Our target is the FAD assembly factor SdhE from Candidatus Pelagibacteraceae.

Target sequence: MNNTDFIKKLIFRSSHRGTKEMDLVLGGYFKKNYNTLSDKELVEFEKLLDFSDKILTDYFVMNKTNANVNGFEIVKKIKNYLEGQ

Starting antibody Fv, with each chain numbered sequentially: VH: EVQLVESGGALVQPGRSLRLSCAASGFTFSDYSMHWVRQAPGKGLEWVSGIYGDDDELGYADSVKGRFTISRDNAKNSLYLQVNSLRAEDTALYYCVKLDPGSLDEGGKFVYGYYWGQGTLVTVSS VL: DIVMTQFPLSLPVTPGEPASISCRSSQSVVDDNDFIMLDWYLQKPGQSPQLLIYLASDRASGVPDRFSGSGSGTDFTLKISRVEAEDVGVYYCMQSLDGLTFGQGTRLEIK

Predicted complex (target, then binder):
Amino acid sequence: MNNTDFIKKLIFRSSHRGTKEMDLVLGGYFKKNYNTLSDKELVEFEKLLDFSDKILTDYFVMNKTNANVNGFEIVKKIKNYLEGQ
Amino acid sequence: EVQLVESGGALVQPGRSLRLSCAASGFTFSDYSMHWVRQAPGKGLEWVSGIYGDDDELGYADSVKGRFTISRDNAKNSLYLQVNSLRAEDTALYYCVKLDPGSLDEGGKFVYGYYWGQGTLVTVSS
Amino acid sequence: DIVMTQFPLSLPVTPGEPASISCRSSQSVVDDNDFIMLDWYLQKPGQSPQLLIYLASDRASGVPDRFSGSGSGTDFTLKISRVEAEDVGVYYCMQSLDGLTFGQGTRLEIK
Repeated sequence: MNNTDFIKKLIFRSSHRGTKEMDLVLGGYFKKNYNTLSDKELVEFEKLLDFSDKILTDYFVMNKTNANVNGFEIVKKIKNYLEGQ
Repeated sequence: EVQLVESGGALVQPGRSLRLSCAASGFTFSDYSMHWVRQAPGKGLEWVSGIYGDDDELGYADSVKGRFTISRDNAKNSLYLQVNSLRAEDTALYYCVKLDPGSLDEGGKFVYGYYWGQGTLVTVSS
Repeated sequence: DIVMTQFPLSLPVTPGEPASISCRSSQSVVDDNDFIMLDWYLQKPGQSPQLLIYLASDRASGVPDRFSGSGSGTDFTLKISRVEAEDVGVYYCMQSLDGLTFGQGTRLEIK
């Protein structure tokens, strides 16, 4: 399987959001960490990108709970990344 | 299906104002930067202005700074361009333009591009 | 502002012959993720612009393989290996790193 274009898609989509803040959160995390992620985690990240910037900003920046977002294991890694910044 | 429909173009005298609109559908409007691009008759493409989804990130071409204002209403899925103090050189077809972050094609290749509307014509003539 | 400069501005071509169009940016159009934010558009008479090449060298869906793009940093080239009558129109390079700015256009005509 050619993963190069899938990773390219995920980097592009996470870095070309409708808000600069979500570019920094999602794009910043993924650019630095994609090569450590399992195939399952890569698919989770793809699904996470389908949420709106409002939902993701509320979750990651405003710390509002969201059961659909909480269900992804990768969100813990993203939160840890944000805390280390 | 993504659709971008521009309106508000008209024949007007110099010094007057117009408000151009772009009705968007087929995507989550607030997630995408939006742009206005214009083309004077027989001339090339000129970027006019761009806006991110939260209105904090605005850009204007030098030729329109201070006269044109881009805005958006995410609740109405609409992009606007207020064009004030119109001049003859503002005569152009004005396009609404949106990033398509793309997908993988049948062969697994990443593809992207931009969607363009059909444009709305502004004619400034005395 | 990133200024895009195209050369030549007028390109008369005999059908079946190759064509080459150059585009230069005033500064690098490569983003922090190594994407080359340089696209090529063709505007056929009476139509909206249509995408030919994205990311400097990738052909858009449905674009014949006689079109190719190359270049990096600030210098880019669009090549047509064998010009056909349907290729007539105005070609634009566009950068999308900071705003959307366009070259002046290259008018390709059959002579």

Every structure and outcome here is a computed prediction, and none comes from a binding measurement.

We begin with heavy K109->S, in CDR-H3, where the lysine only grazes target D5. The edit is computed to be unfavorable. The variant cannot be placed on the target reliably, so we can only guess that the positive charge near D5 was helping. The starting design remains the current lead.

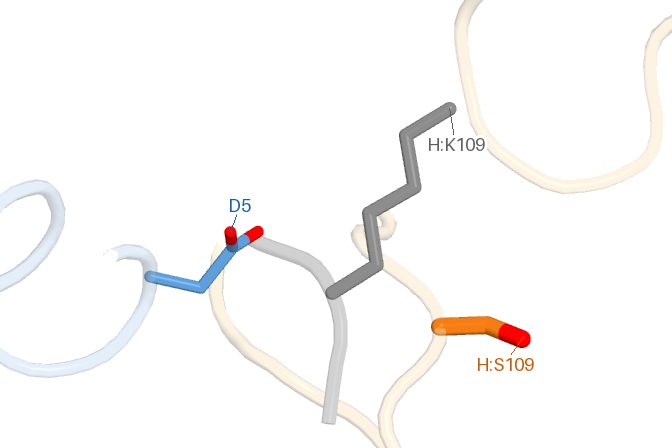
Heavy K109->S near target D5, overlaid on the earlier pose, with the old side chain gray, the new one orange and target residues blue, as in all close-ups. In every panel, a dashed line is a polar contact in that particular model; the description keeps to bonds found in a majority of the models.

Round two is heavy D54->G + F110->Y. D54, in CDR-H2, has no lasting contact. F110, in CDR-H3, lies against target D5, K8, K9 and F12, and its backbone hydrogen-bonds to D5. The pair is computed to be unfavorable and is dropped, with no dependable pose. An added hydroxyl might fit poorly, or glycine might loosen its loop, but we cannot separate the two.

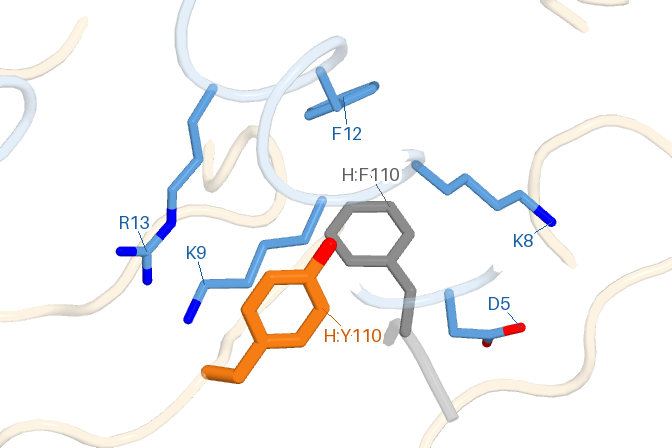
Heavy F110->Y, overlaid on the earlier pose, with target D5, K8, K9, F12 and R13.

Next comes heavy Y112->H, at a CDR-H3 tyrosine that rests on target F12. This one is computed to be strongly unfavorable, and again the pose is uncertain. Perhaps the smaller, polar ring cannot cover F12 as tyrosine does. We keep the tyrosine.

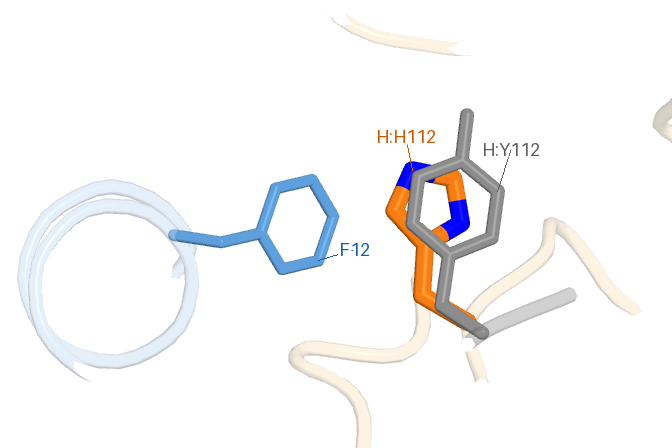
Heavy Y112->H beside target F12.

Now we move to CDR-H1 for heavy S33->Q, where the serine just brushes target G18. The change is computed to be favorable and gives us a new current lead. Glutamine lightly touches both target R17 and G18, and elsewhere heavy L99 gains contact with target H16. The glutamine's own contacts are too faint to explain much, so it may help the neighboring loops settle.

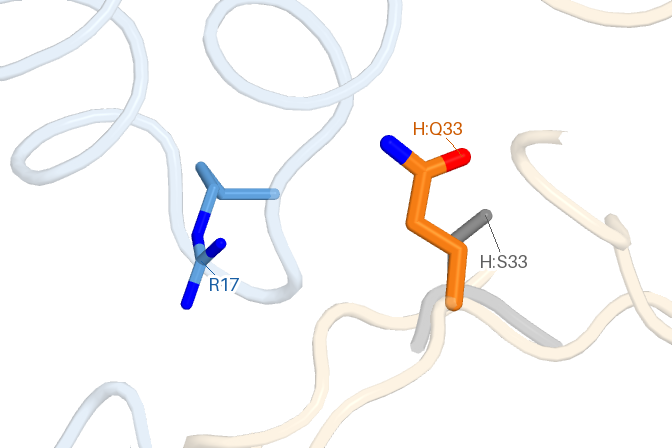
Heavy S33->Q beside target R17.

On that background, round five makes heavy Y52->R + D54->P in CDR-H2. In the current lead, Y52 lies along target G18, T19 and K20, and D54 touches T19. Together the edits are computed to be strongly favorable, and both join the current lead.

Arginine keeps the G18 contact and forms a salt bridge with target D23, while proline has no persistent partner. Heavy Y32 now meets target H16, heavy D56 hydrogen-bonds to the backbone of target K20, and the heavy G102 backbone bonds to target R13. Heavy D31 lets go of target S52, and light N33 of target K31. The charge pair is a tempting explanation, though this round alone cannot divide the credit.

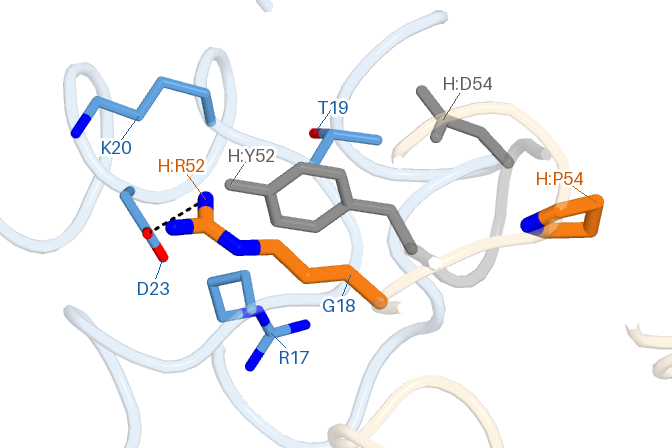
Heavy Y52->R + D54->P with target R17, G18, T19, K20 and D23.

We turn to CDR-L1 with light D32->K + F35->E. The D32 backbone hydrogen-bonds to target K31, and F35 sits against target K8, I11 and F12. The combination is computed to be strongly unfavorable and is set aside. The new lysine only skims K31 and the glutamate holds on to nothing, although light N33 regains K31. Putting lysine near lysine and taking a ring off a hydrophobic patch could each contribute.

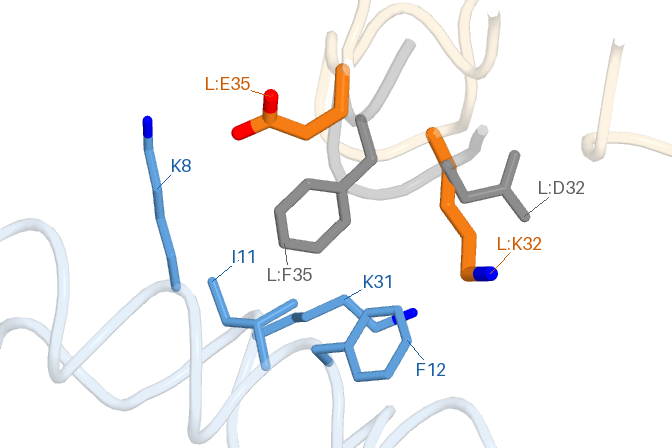
Light D32->K + F35->E with target K8, I11, F12 and K31.

Round seven is heavy L104->T, at a CDR-H3 leucine nestled against target D5, F6 and K9. It is computed to be strongly unfavorable, so leucine stays. Threonine keeps just a glancing contact with K9, and the links from heavy Y32 to target H16 and heavy G102 to target R13 disappear. A short, polar side chain probably cannot reach and cover this stretch of helix.

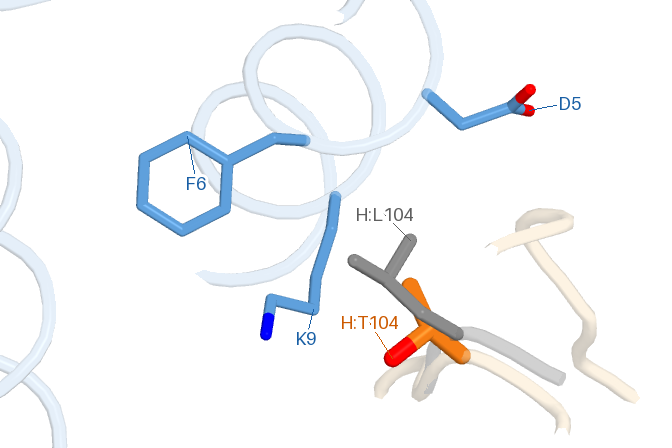
Heavy L104->T with target D5, F6 and K9.

We return to the tyrosine on target F12 with heavy Y112->K. The effect is computed to be about neutral, and the current lead stands. Lysine also lies against F12, presumably through its long hydrocarbon stem. So an aromatic ring appears to be optional here.

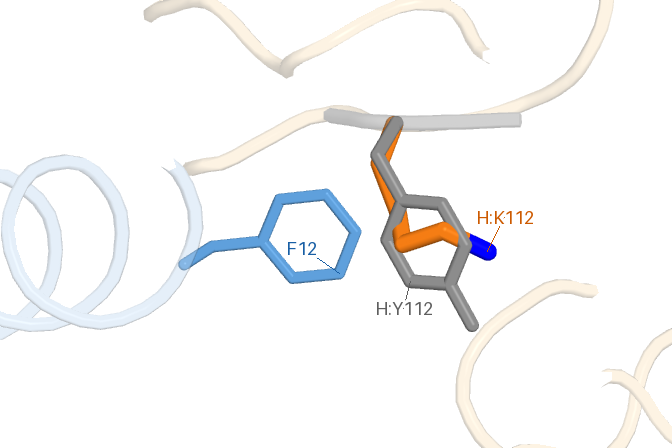
Heavy Y112->K beside target F12.

Then we have heavy L99->H in CDR-H3, where leucine touches target F12 and H16. The swap is computed to be unfavorable and is not kept. Histidine touches the same residues, so the contacts do not explain the difference. One possibility is that a polar ring is more costly to bury than leucine.

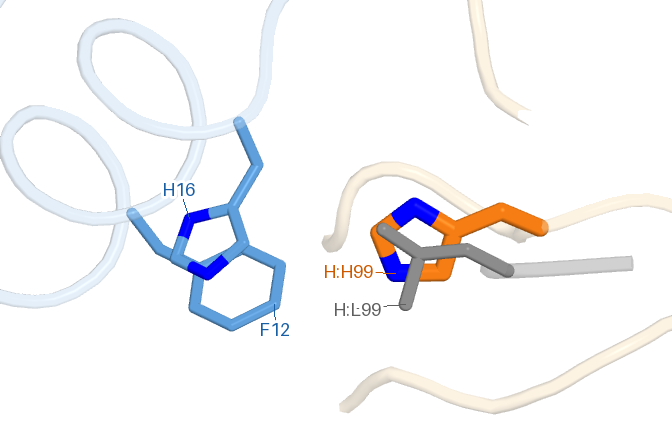
Heavy L99->H with target F12 and H16.

Round ten changes its neighbors, with heavy D100->W + P101->Y. Both lightly brush target F12, and P101 also grazes target R13. This pair is computed to be strongly unfavorable, and we leave it behind.

Tryptophan finds no stable partner. Tyrosine lies against target F12, R13 and H16 and hydrogen-bonds to the H16 backbone, yet heavy Y32 loses H16 and heavy G102 loses R13. Added bulk or the missing proline may reshape the loop. Notice that a residue can gain contacts while the design as a whole suffers.

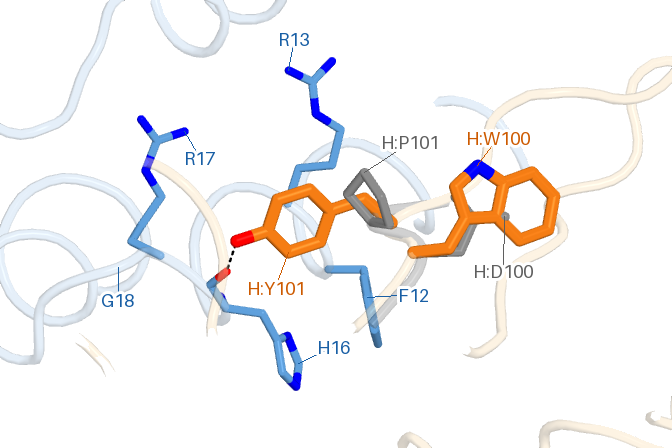
Heavy D100->W + P101->Y with target F12, R13, H16, R17 and G18.

Next is heavy L104->S, again at the leucine against target D5, F6 and K9. The outcome is computed to be strongly unfavorable, and leucine is retained. There is no trustworthy pose to inspect, but serine and threonine both suggest that this site needs a larger nonpolar side chain.

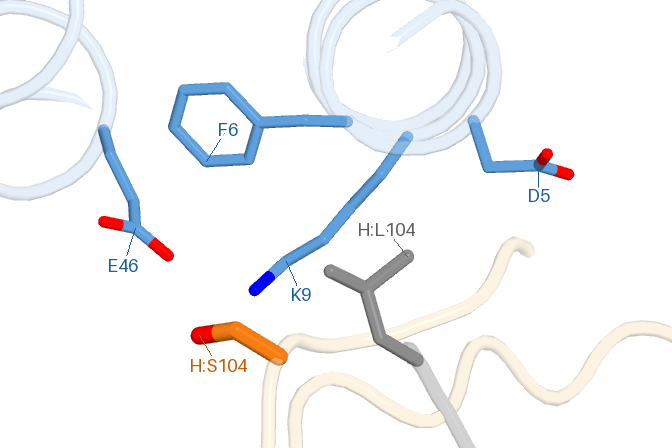
Heavy L104->S, overlaid on the earlier pose, with target D5, F6, K9 and E46.

In CDR-H1, heavy D31->Y replaces an aspartate that sits close to the like charge of target D53. The edit is computed to be unfavorable, so aspartate remains. Tyrosine contacts target S52 and D53, and the heavy P101 backbone gains a hydrogen bond to target R13, but heavy D56 loses its bond to target K20. A small shift across the interface may outweigh any relief of repulsion.

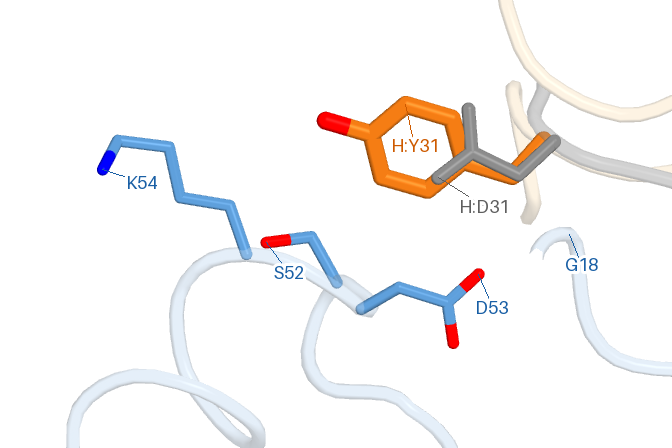
Heavy D31->Y with target G18, S52, D53 and K54.

Round thirteen is heavy R52->Y, with heavy P54 left in place. The arginine touches target G18 and pairs with target D23. The reversal is computed to be strongly unfavorable, and arginine stays. Tyrosine spreads over target G18, T19 and K20 and even hydrogen-bonds to D23, while heavy Y32 loses target H16. This isolates the arginine's value, and suggests that a neutral hydrogen bond cannot replace the salt bridge.

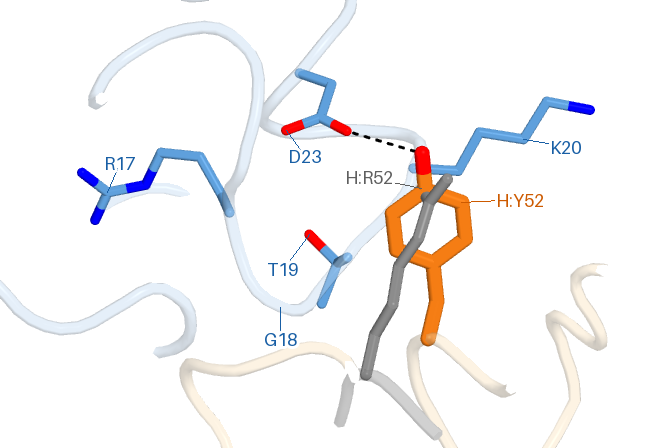
Heavy R52->Y with target R17, G18, T19, K20 and D23.

Now consider heavy F110->L + Y112->Q. Both original rings touch target F12, and F110 also spans target D5, K8 and K9. The double edit is computed to be strongly unfavorable and is discarded. No reliable pose emerges. Removing both rings may leave F12 poorly covered, but neither edit can be blamed alone.

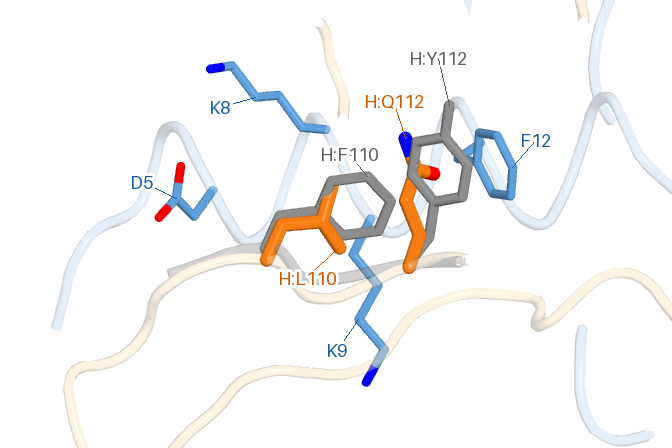
Heavy F110->L + Y112->Q with target D5, K8, K9 and F12.

Round fifteen, heavy Y112->W, enlarges the ring resting on target F12. It is computed to be unfavorable, leaving the current lead unchanged. Tryptophan still touches F12. Heavy D31 regains target S52 and light N33 regains target K31, but heavy Y32 loses target H16 and heavy G102 loses target R13. The wider ring may nudge the binder aside. Given histidine and lysine too, fit seems to matter more here than aromatic character.

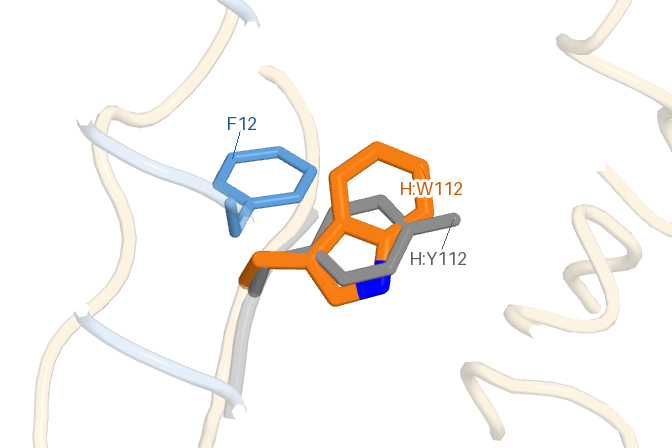
Heavy Y112->W beside target F12.

The best design overall is therefore the one from round five, carrying heavy S33->Q + Y52->R + D54->P. It is computed to be strongly favorable relative to the start, with moderate confidence in the predicted interface.

Final design: VH: EVQLVESGGALVQPGRSLRLSCAASGFTFSDYQMHWVRQAPGKGLEWVSGIRGPDDELGYADSVKGRFTISRDNAKNSLYLQVNSLRAEDTALYYCVKLDPGSLDEGGKFVYGYYWGQGTLVTVSS VL: DIVMTQFPLSLPVTPGEPASISCRSSQSVVDDNDFIMLDWYLQKPGQSPQLLIYLASDRASGVPDRFSGSGSGTDFTLKISRVEAEDVGVYYCMQSLDGLTFGQGTRLEIK

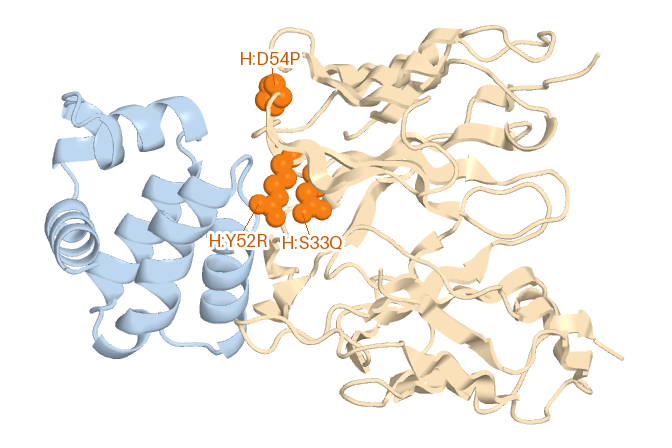
The whole final complex, with the target pale blue, the binder pale orange and side chains that differ from the start as orange spheres.

So what does this target want? The predictions favor nonpolar cover for the helical face running from target D5 to F12, and for nearby H16. That means leucine at heavy 104 and 99, and tyrosine at heavy 112, where lysine does about as well. The phenylalanines at heavy 110 and light 35 also look worth keeping, though they were changed only alongside other edits.

Around target R17 to D23, the predictions favor glutamine at heavy 33 and, above all, arginine at heavy 52 for the salt bridge. Heavy P54 comes along without separate evidence of benefit. Hydrogen bonds from heavy G53, D56 and G102 and light D32 and N33 round out the modelled interface.

They disfavor small polar residues at heavy 104, histidine at heavy 99 or 112, serine at heavy 109, and bulkier rings at heavy 31, at heavy 112, or at heavy 100 and 101 together.